The target was a Roadblock/LAMTOR2 domain-containing protein.

Target sequence: MSQSVLDGLCSARQDVVGVALLGADGLPLASSGPRASEARHAAAEAMNMLEPGHRMTLEAEQGWAIAERFEGGQLLLALTEASPNLGGLLAEVRRCCERLAR

Starting binder sequence: SLVLDIVFPFRLDGERHVVPIEADPADGSVRRRVRVDDRTIELSATWTIDARGNLDITQRSRTVTGTAPVQRDPRSSARLRPAQ

Backbone model:
């Protein structure tokens, strides 16, 4: 289920180039996209920096990172190329997180 | 009272930079300019805090002077803490 949710995000969004889900213990549970390895590494670093229940979007000129740390401690991180439609992207990521938090 | 500790990571010419900023959570936004060599980089953030105390923050970085674009670095953090 987790893998298919991540695969769906990448297939629905051309601008999403990597996504990773980590368990509360920091071990990777699923990842998807051509830059899945980069997403896994970024998620591992974000795990130490983002409190459960919090969300963070990082916008830079050359690309974006979107992270959500679930209340249960799991973390989803998505990497995008530059200049995506942020509002739609955040809604898709949020929807994925809601499915995964169940 | 609470303080919002924000750490802005970014890459410039492949090199990682990290800038810590303290903000008043009630402001909902912060903006600062920093110099890296001969370039000025603008760092900004906007956020909301829900009734449960959960933070939703967007951090932005861009080049103000100079031609090299700022690249993302996902090692960002933001944390609410007591002021003491």
């Amino acid at each position: 289920m987790s893998q298919s949710v991540l695969d769906g995000l990448c297939s629905a969004r051309q601008d999403v180039v990597g996504v990773a889900l980590l368990g509360a213990d920091g071990l990777p549970l699923a990842s998807s996209g051509p830059r899945a390895s980069e997403a896994r590494h970024a998620a591992a670093e974000a795990m130490n920096m983002l409190e459960p229940g919090h969300r963070m979007t990082l916008e830079a000129e050359q690309g974006w990172a979107i992270a959500e740390r679930f209340e249960g401690g799991q973390l989803l991180l998505a990497l995008t190329e530059a200049s995506p439609n942020l509002g739609g992207l955040l809604a898709e990521v949020r929807r994925c997180c809601e499915r995964l938090a169940r | 009272s609470l303080v919002l500790d924000i750490v802005f990571p970014f890459r410039l010419d492949g090199e990682r930079h990290v800038v810590p900023i303290e903000a008043d959570p009630a402001d909902g936004s912060v903006r600062r300019r920093v110099r890296v060599d001969d370039r000025t980089i603008e760092l900004s953030a906007t956020w909301t805090i829900d009734a449960r105390g959960n933070l939703d923050i967007t951090q932005r970085s861009r080049t103000v002077t100079g031609t090299a674009p700022v690249q993302r670095d996902p090692r960002s953090s933001a944390r609410l803490r007591p002021a003491q």

All structures and binding outcomes here were computed, and none was measured.

The first trial, P74D+S77D, greatly loosened the binder's predicted hold on the target. Binder Pro74 and Ser77 had rested against the target's helical Ala42 and Met49, respectively, and the variant could not be placed reliably. Two carboxylates probably suited these nonpolar contacts poorly. The starting design remained the incumbent.

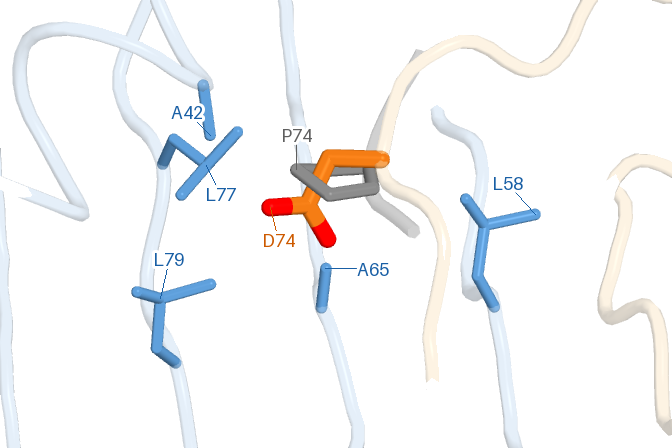
P74D is shown near target Ala42 and Leu58, with the old side chain gray, the new one orange and target residues blue. The close-ups each come from a single predicted structure, whose polar contacts are dashed; the description keeps to bonds found in a majority of the models.

In the second trial, G53Y+D56R+V70R+R72T made predicted binding much weaker. No dependable pose emerged. The substitutions removed two salt-bridging residues, binder Asp56 opposite target Arg55 and binder Arg72 opposite target Glu38, and the charge reversal at 56 may have added repulsion.

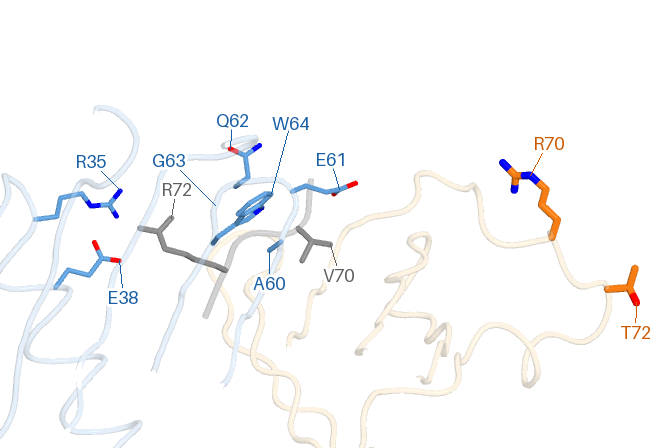
R72T and V70R are overlaid on the earlier pose near target Glu38, Glu61 and Trp64.

The third trial, D56K+A68I+R72Y+S76V, strongly disfavored binding in the model. Again the binder's placement was uncertain, and again the partners of target Arg55 and Glu38 had been replaced. That suggested a shared electrostatic cause, although the bulkier side chains at 68 and 76 could also have contributed.

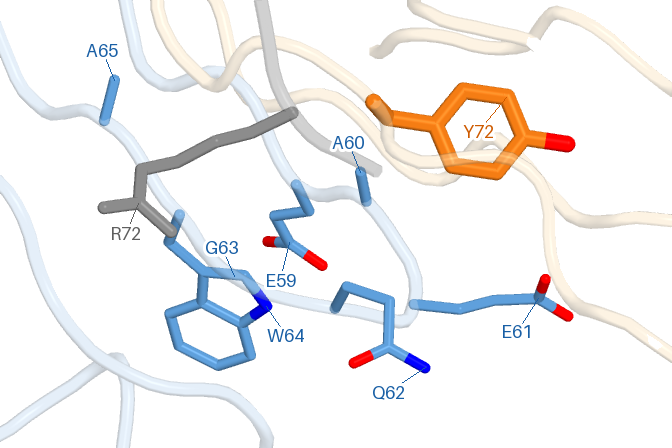
R72Y is overlaid on the earlier pose beside target Gly63 and Trp64.

After L55Q+I57D+Q59G+V70R, the binder was expected to bind far more loosely. Its Leu55, Ile57 and Gln59 had formed a ladder of backbone hydrogen bonds with target Arg55, Thr57 and Glu59, pairing two strands. The variant had no convincing pose, perhaps because a charge facing target Met56 and a flexible glycine undermined that pairing.

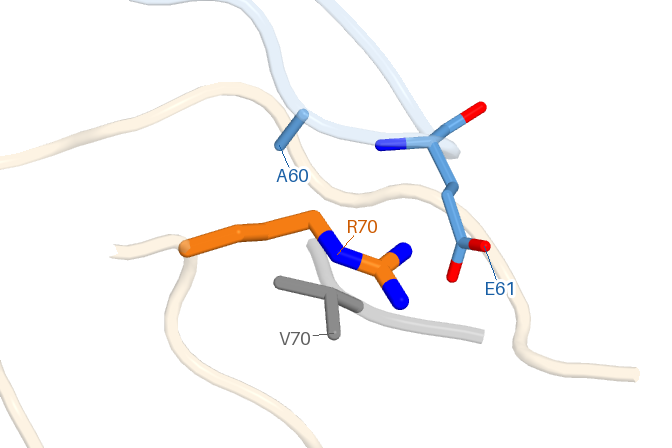
V70R is superimposed on the earlier pose near target Ala60 and Glu61.

The prediction for L55F+D73N, in short, was much worse binding. Binder Leu55 had lain against target His54, while binder Asp73 only grazed target Leu58. Without a trustworthy model of the new complex, the contacts did not explain so large a loss.

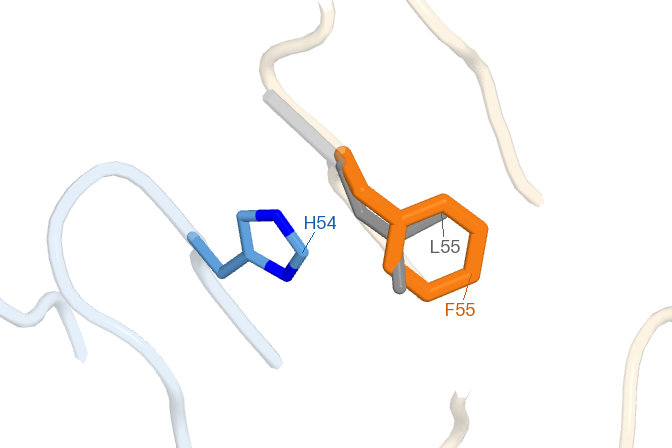
L55F is shown beside target His54.

With S61Y+R72P, the binder's modelled hold tightened. Binder Tyr61 kept the backbone hydrogen bond to target Glu59. Binder Pro72 settled against target Ala60, giving up the arginine's contacts, including its salt bridge to target Glu38, but also ending a like-charge approach to target Arg35. That relief or a stiffer loop may have helped, though neither substitution was tested alone. Both passed into the new incumbent.

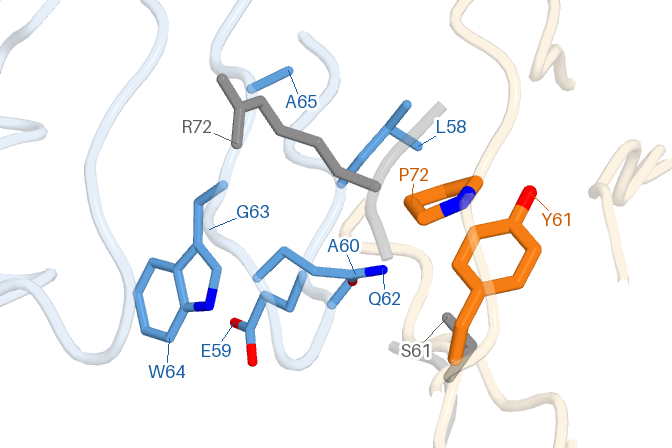
R72P and S61Y are shown with target Leu58, Glu59 and Ala60.

On the next prediction, P9N+N54R made binding much stronger. Binder Arg54 still lay against target Gly53 and His54, but formed a salt bridge with target Glu71 where asparagine had offered a hydrogen bond. Binder position 9 had no consistent target contact before or after, so the charge pair was the likelier cause, though an indirect effect remained possible. Both substitutions were carried forward.

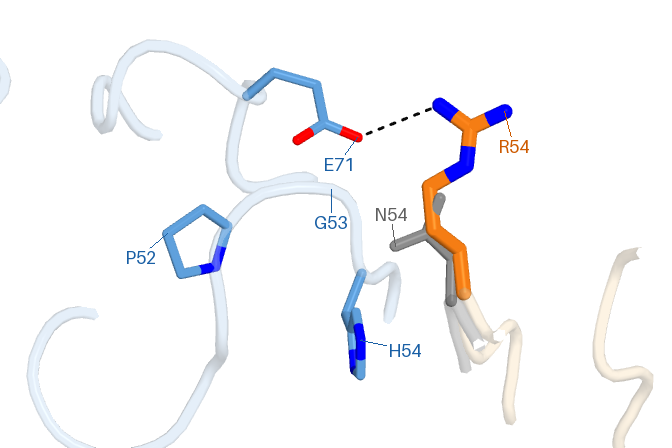
N54R is shown with target Gly53, His54 and Glu71.

The eighth trial, L55R+R75I, heavily disfavored predicted binding. Yet the binder's new arginine formed a salt bridge with target Glu51, and its Ile75 met target Glu45, Ala46 and Met49. Losses elsewhere may have outweighed these gains: binder Gln59, Ser76 and Arg79 lost their contacts with target Met56, Leu58 and Asn48, respectively.

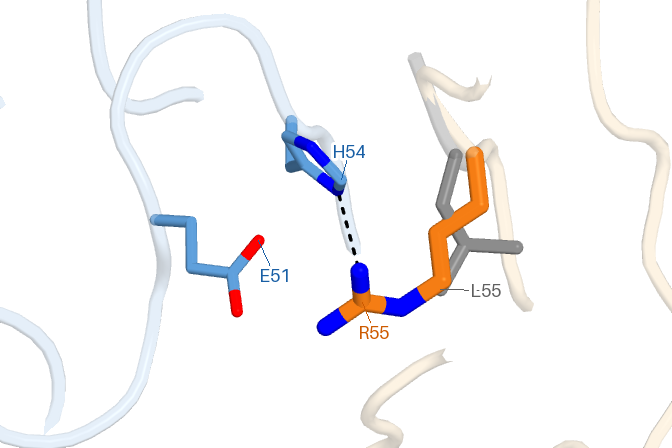
L55R is shown with target Glu51 and His54.

After Q59K+R62A, the binder was predicted to bind much more loosely. Its Lys59 preserved the glutamine's backbone bonds and packing, while Ala62 gave up only a glancing contact with target Glu61. The contacts explained little, although a charge beside the target's nonpolar Met56 and Leu58 might have been costly.

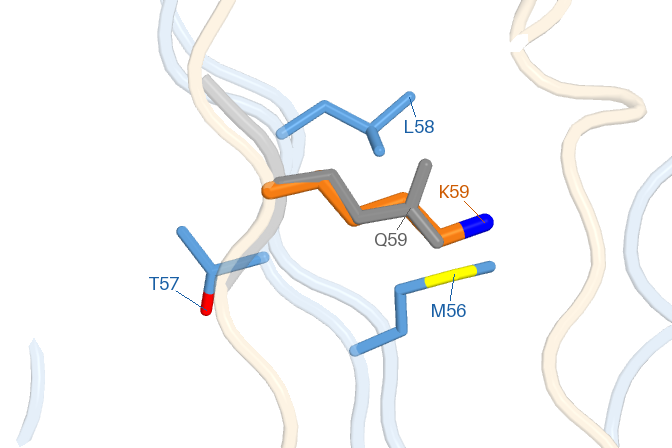
Q59K is shown against target Met56, Thr57 and Leu58.

Once T58L+P74M was made, the modelled binder gripped about as tightly as the incumbent. Binder Leu58 touched target Thr57 just as threonine had. Binder Met74 kept its contact with target Ala42 and exchanged target Glu45 for Leu58 and Leu77. The extra hydrophobic contact brought no evident net gain, and neither substitution was kept.

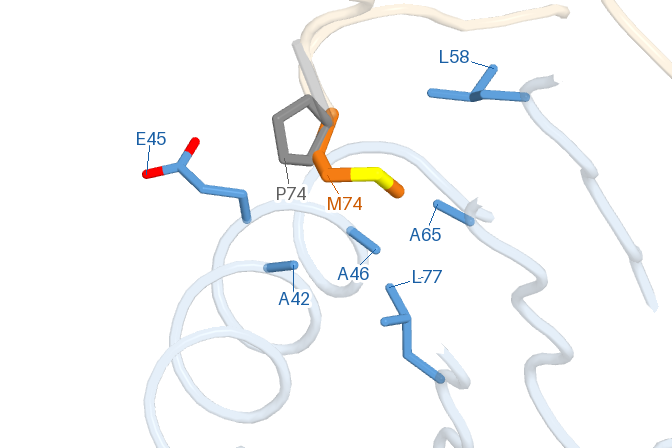
P74M is shown among target Ala42, Leu58 and Leu77.

For R54N+L55F+R60K+R75M, the computed verdict was far worse binding. Binder Asn54 lost the salt bridge to target Glu71, and binder Lys60, though still positive, lost the one to target Glu59. Those losses plausibly dominated, since binder Phe55 retained the leucine's contacts and binder Met75 rested against target Met49.

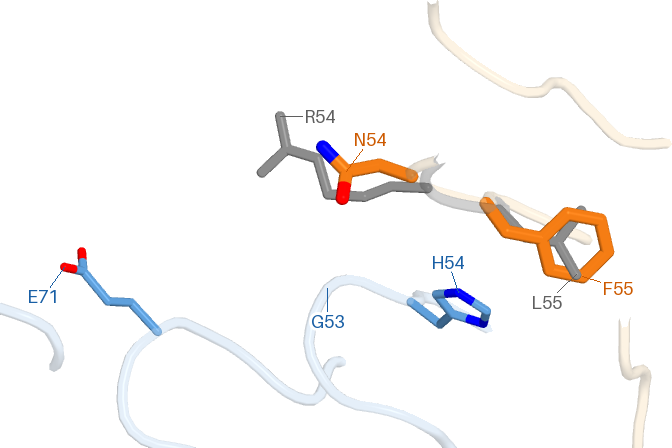
R54N and L55F are shown near target Gly53, His54 and Glu71.

With L55A+Q71A+D73Y+S77E, the predicted hold loosened sharply. No reliable arrangement of the two chains was found. Alanine offered less surface to target His54, and glutamate put a charge where binder Ser77 had met target Met49, but the four effects could not be separated.

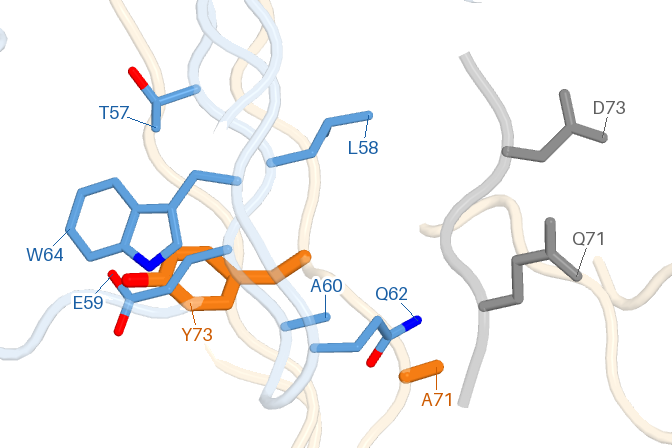
D73Y and Q71A are overlaid on the earlier pose near target Leu58 and Gln62.

In the thirteenth trial, L55T+D56Y+R60H+V70Y made computed binding far weaker. Binder Asp56 and Arg60 had formed salt bridges with target Arg55 and Glu59. Removing both charges may have cost the paired strands their complementarity, though the resulting pose was too uncertain to interpret.

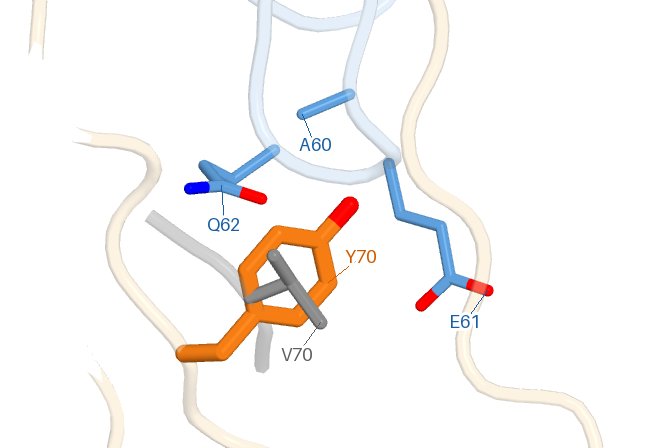
V70Y is superimposed on the earlier pose beside target Ala60, Glu61 and Gln62.

The fourteenth trial, E42D+I57V+Y61M+T63N, favored binding in the model. Binder Val57 and Met61 preserved the backbone bonds and the packing against target Met56 and Leu58, while binder position 42 still made no lasting contact. Binder Asn63 gained a backbone hydrogen bond to target Glu61, and binder Leu55 gained one to target His54. The strand may thus have been better secured at both ends. All four substitutions entered the incumbent, with no single one earning the credit.

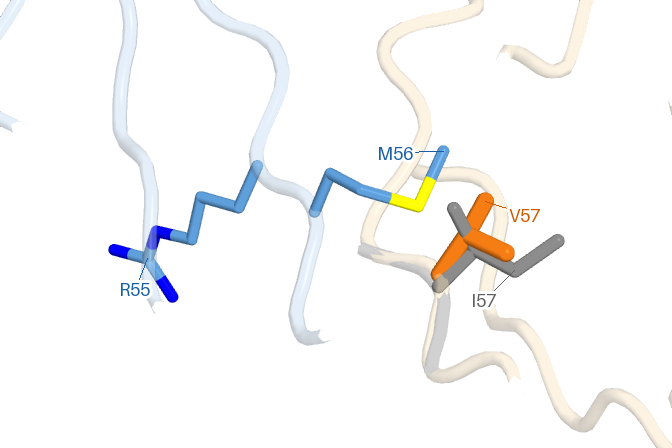
I57V is shown with target Arg55 and Met56.

After R52F+L55V, the binder was expected to bind much as before. Its Val55 reproduced the leucine's contacts with target His54 and Arg55, suggesting that a smaller branched hydrophobe sufficed. Binder Phe52 lost only a marginal contact with target Glu71, though contacts with target Arg94 and Met49 lapsed elsewhere. The incumbent stayed.

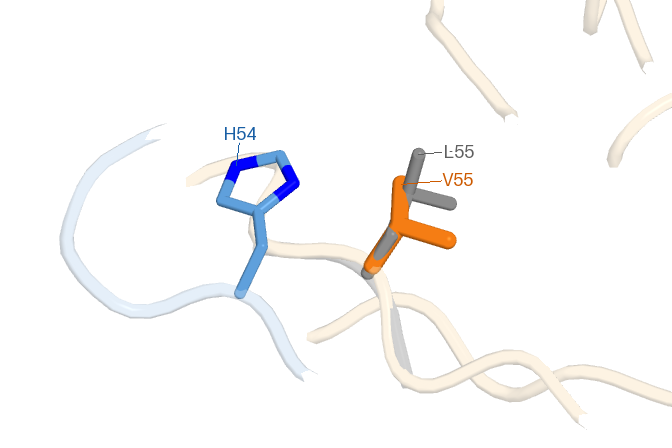
L55V is shown beside target His54.

Once R54Q+R75H was made, the predicted grip was looser than the incumbent's. Binder Gln54 made a hydrogen bond to target Glu71 in place of the salt bridge. Binder His75 still touched target Glu45, but lost the salt bridge to it and the contact with target Met49. Weaker attraction to the two glutamates was a reasonable explanation.

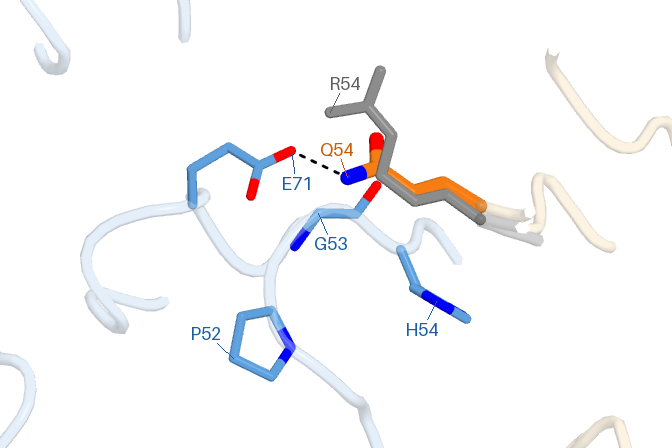
R54Q is shown with target Gly53, His54 and Glu71.

The best design overall came from the fourteenth trial. It carried P9N+E42D+N54R+I57V+S61M+T63N+R72P and was predicted to bind far better than the start, through a confidently modelled interface.

Final binder sequence: SLVLDIVFNFRLDGERHVVPIEADPADGSVRRRVRVDDRTIDLSATWTIDARGRLDVTQRMRNVTGTAPVQPDPRSSARLRPAQ

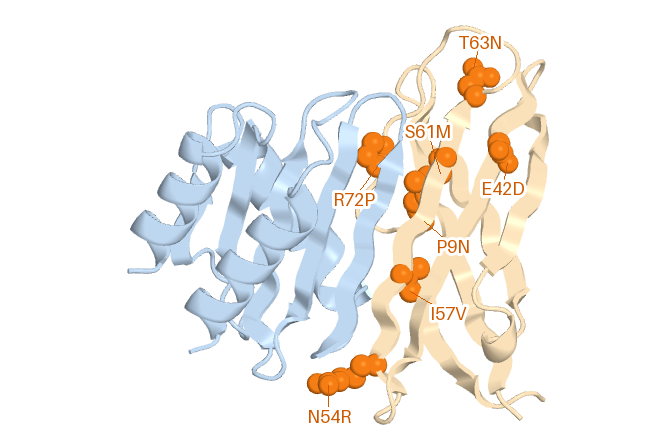
The final complex is shown with the target pale blue, the binder pale orange and side chains that differ from the start as orange spheres.

The predictions favored a binder strand, residues 54 to 63, paired through its backbone with the target strand around Arg55 to Glu59. Complementary charges lined it: binder Arg54 for target Glu71, Asp56 for target Arg55 and Arg94, and Arg60 for target Glu59. The packing positions suited uncharged side chains, with leucine or valine at 55 against target His54, and binder Val57, Gln59 and Met61 over target Met56 and Leu58.

Beyond the strand, the favored design used binder Val70 for backbone bonds to target Glu61 and Gln62, and the compact Pro72, Pro74 and Ser77 against target Ala60, Ala42 and Met49, respectively. Binder Arg75 and Arg79 paired with target Glu45 and Glu51. The predictions argued against removing the strand's salt bridges, adding charge at binder positions 57, 59, 74 or 77, or putting a polar, aromatic or very small residue at 55. Because every trial combined substitutions, each of these preferences remained an inference.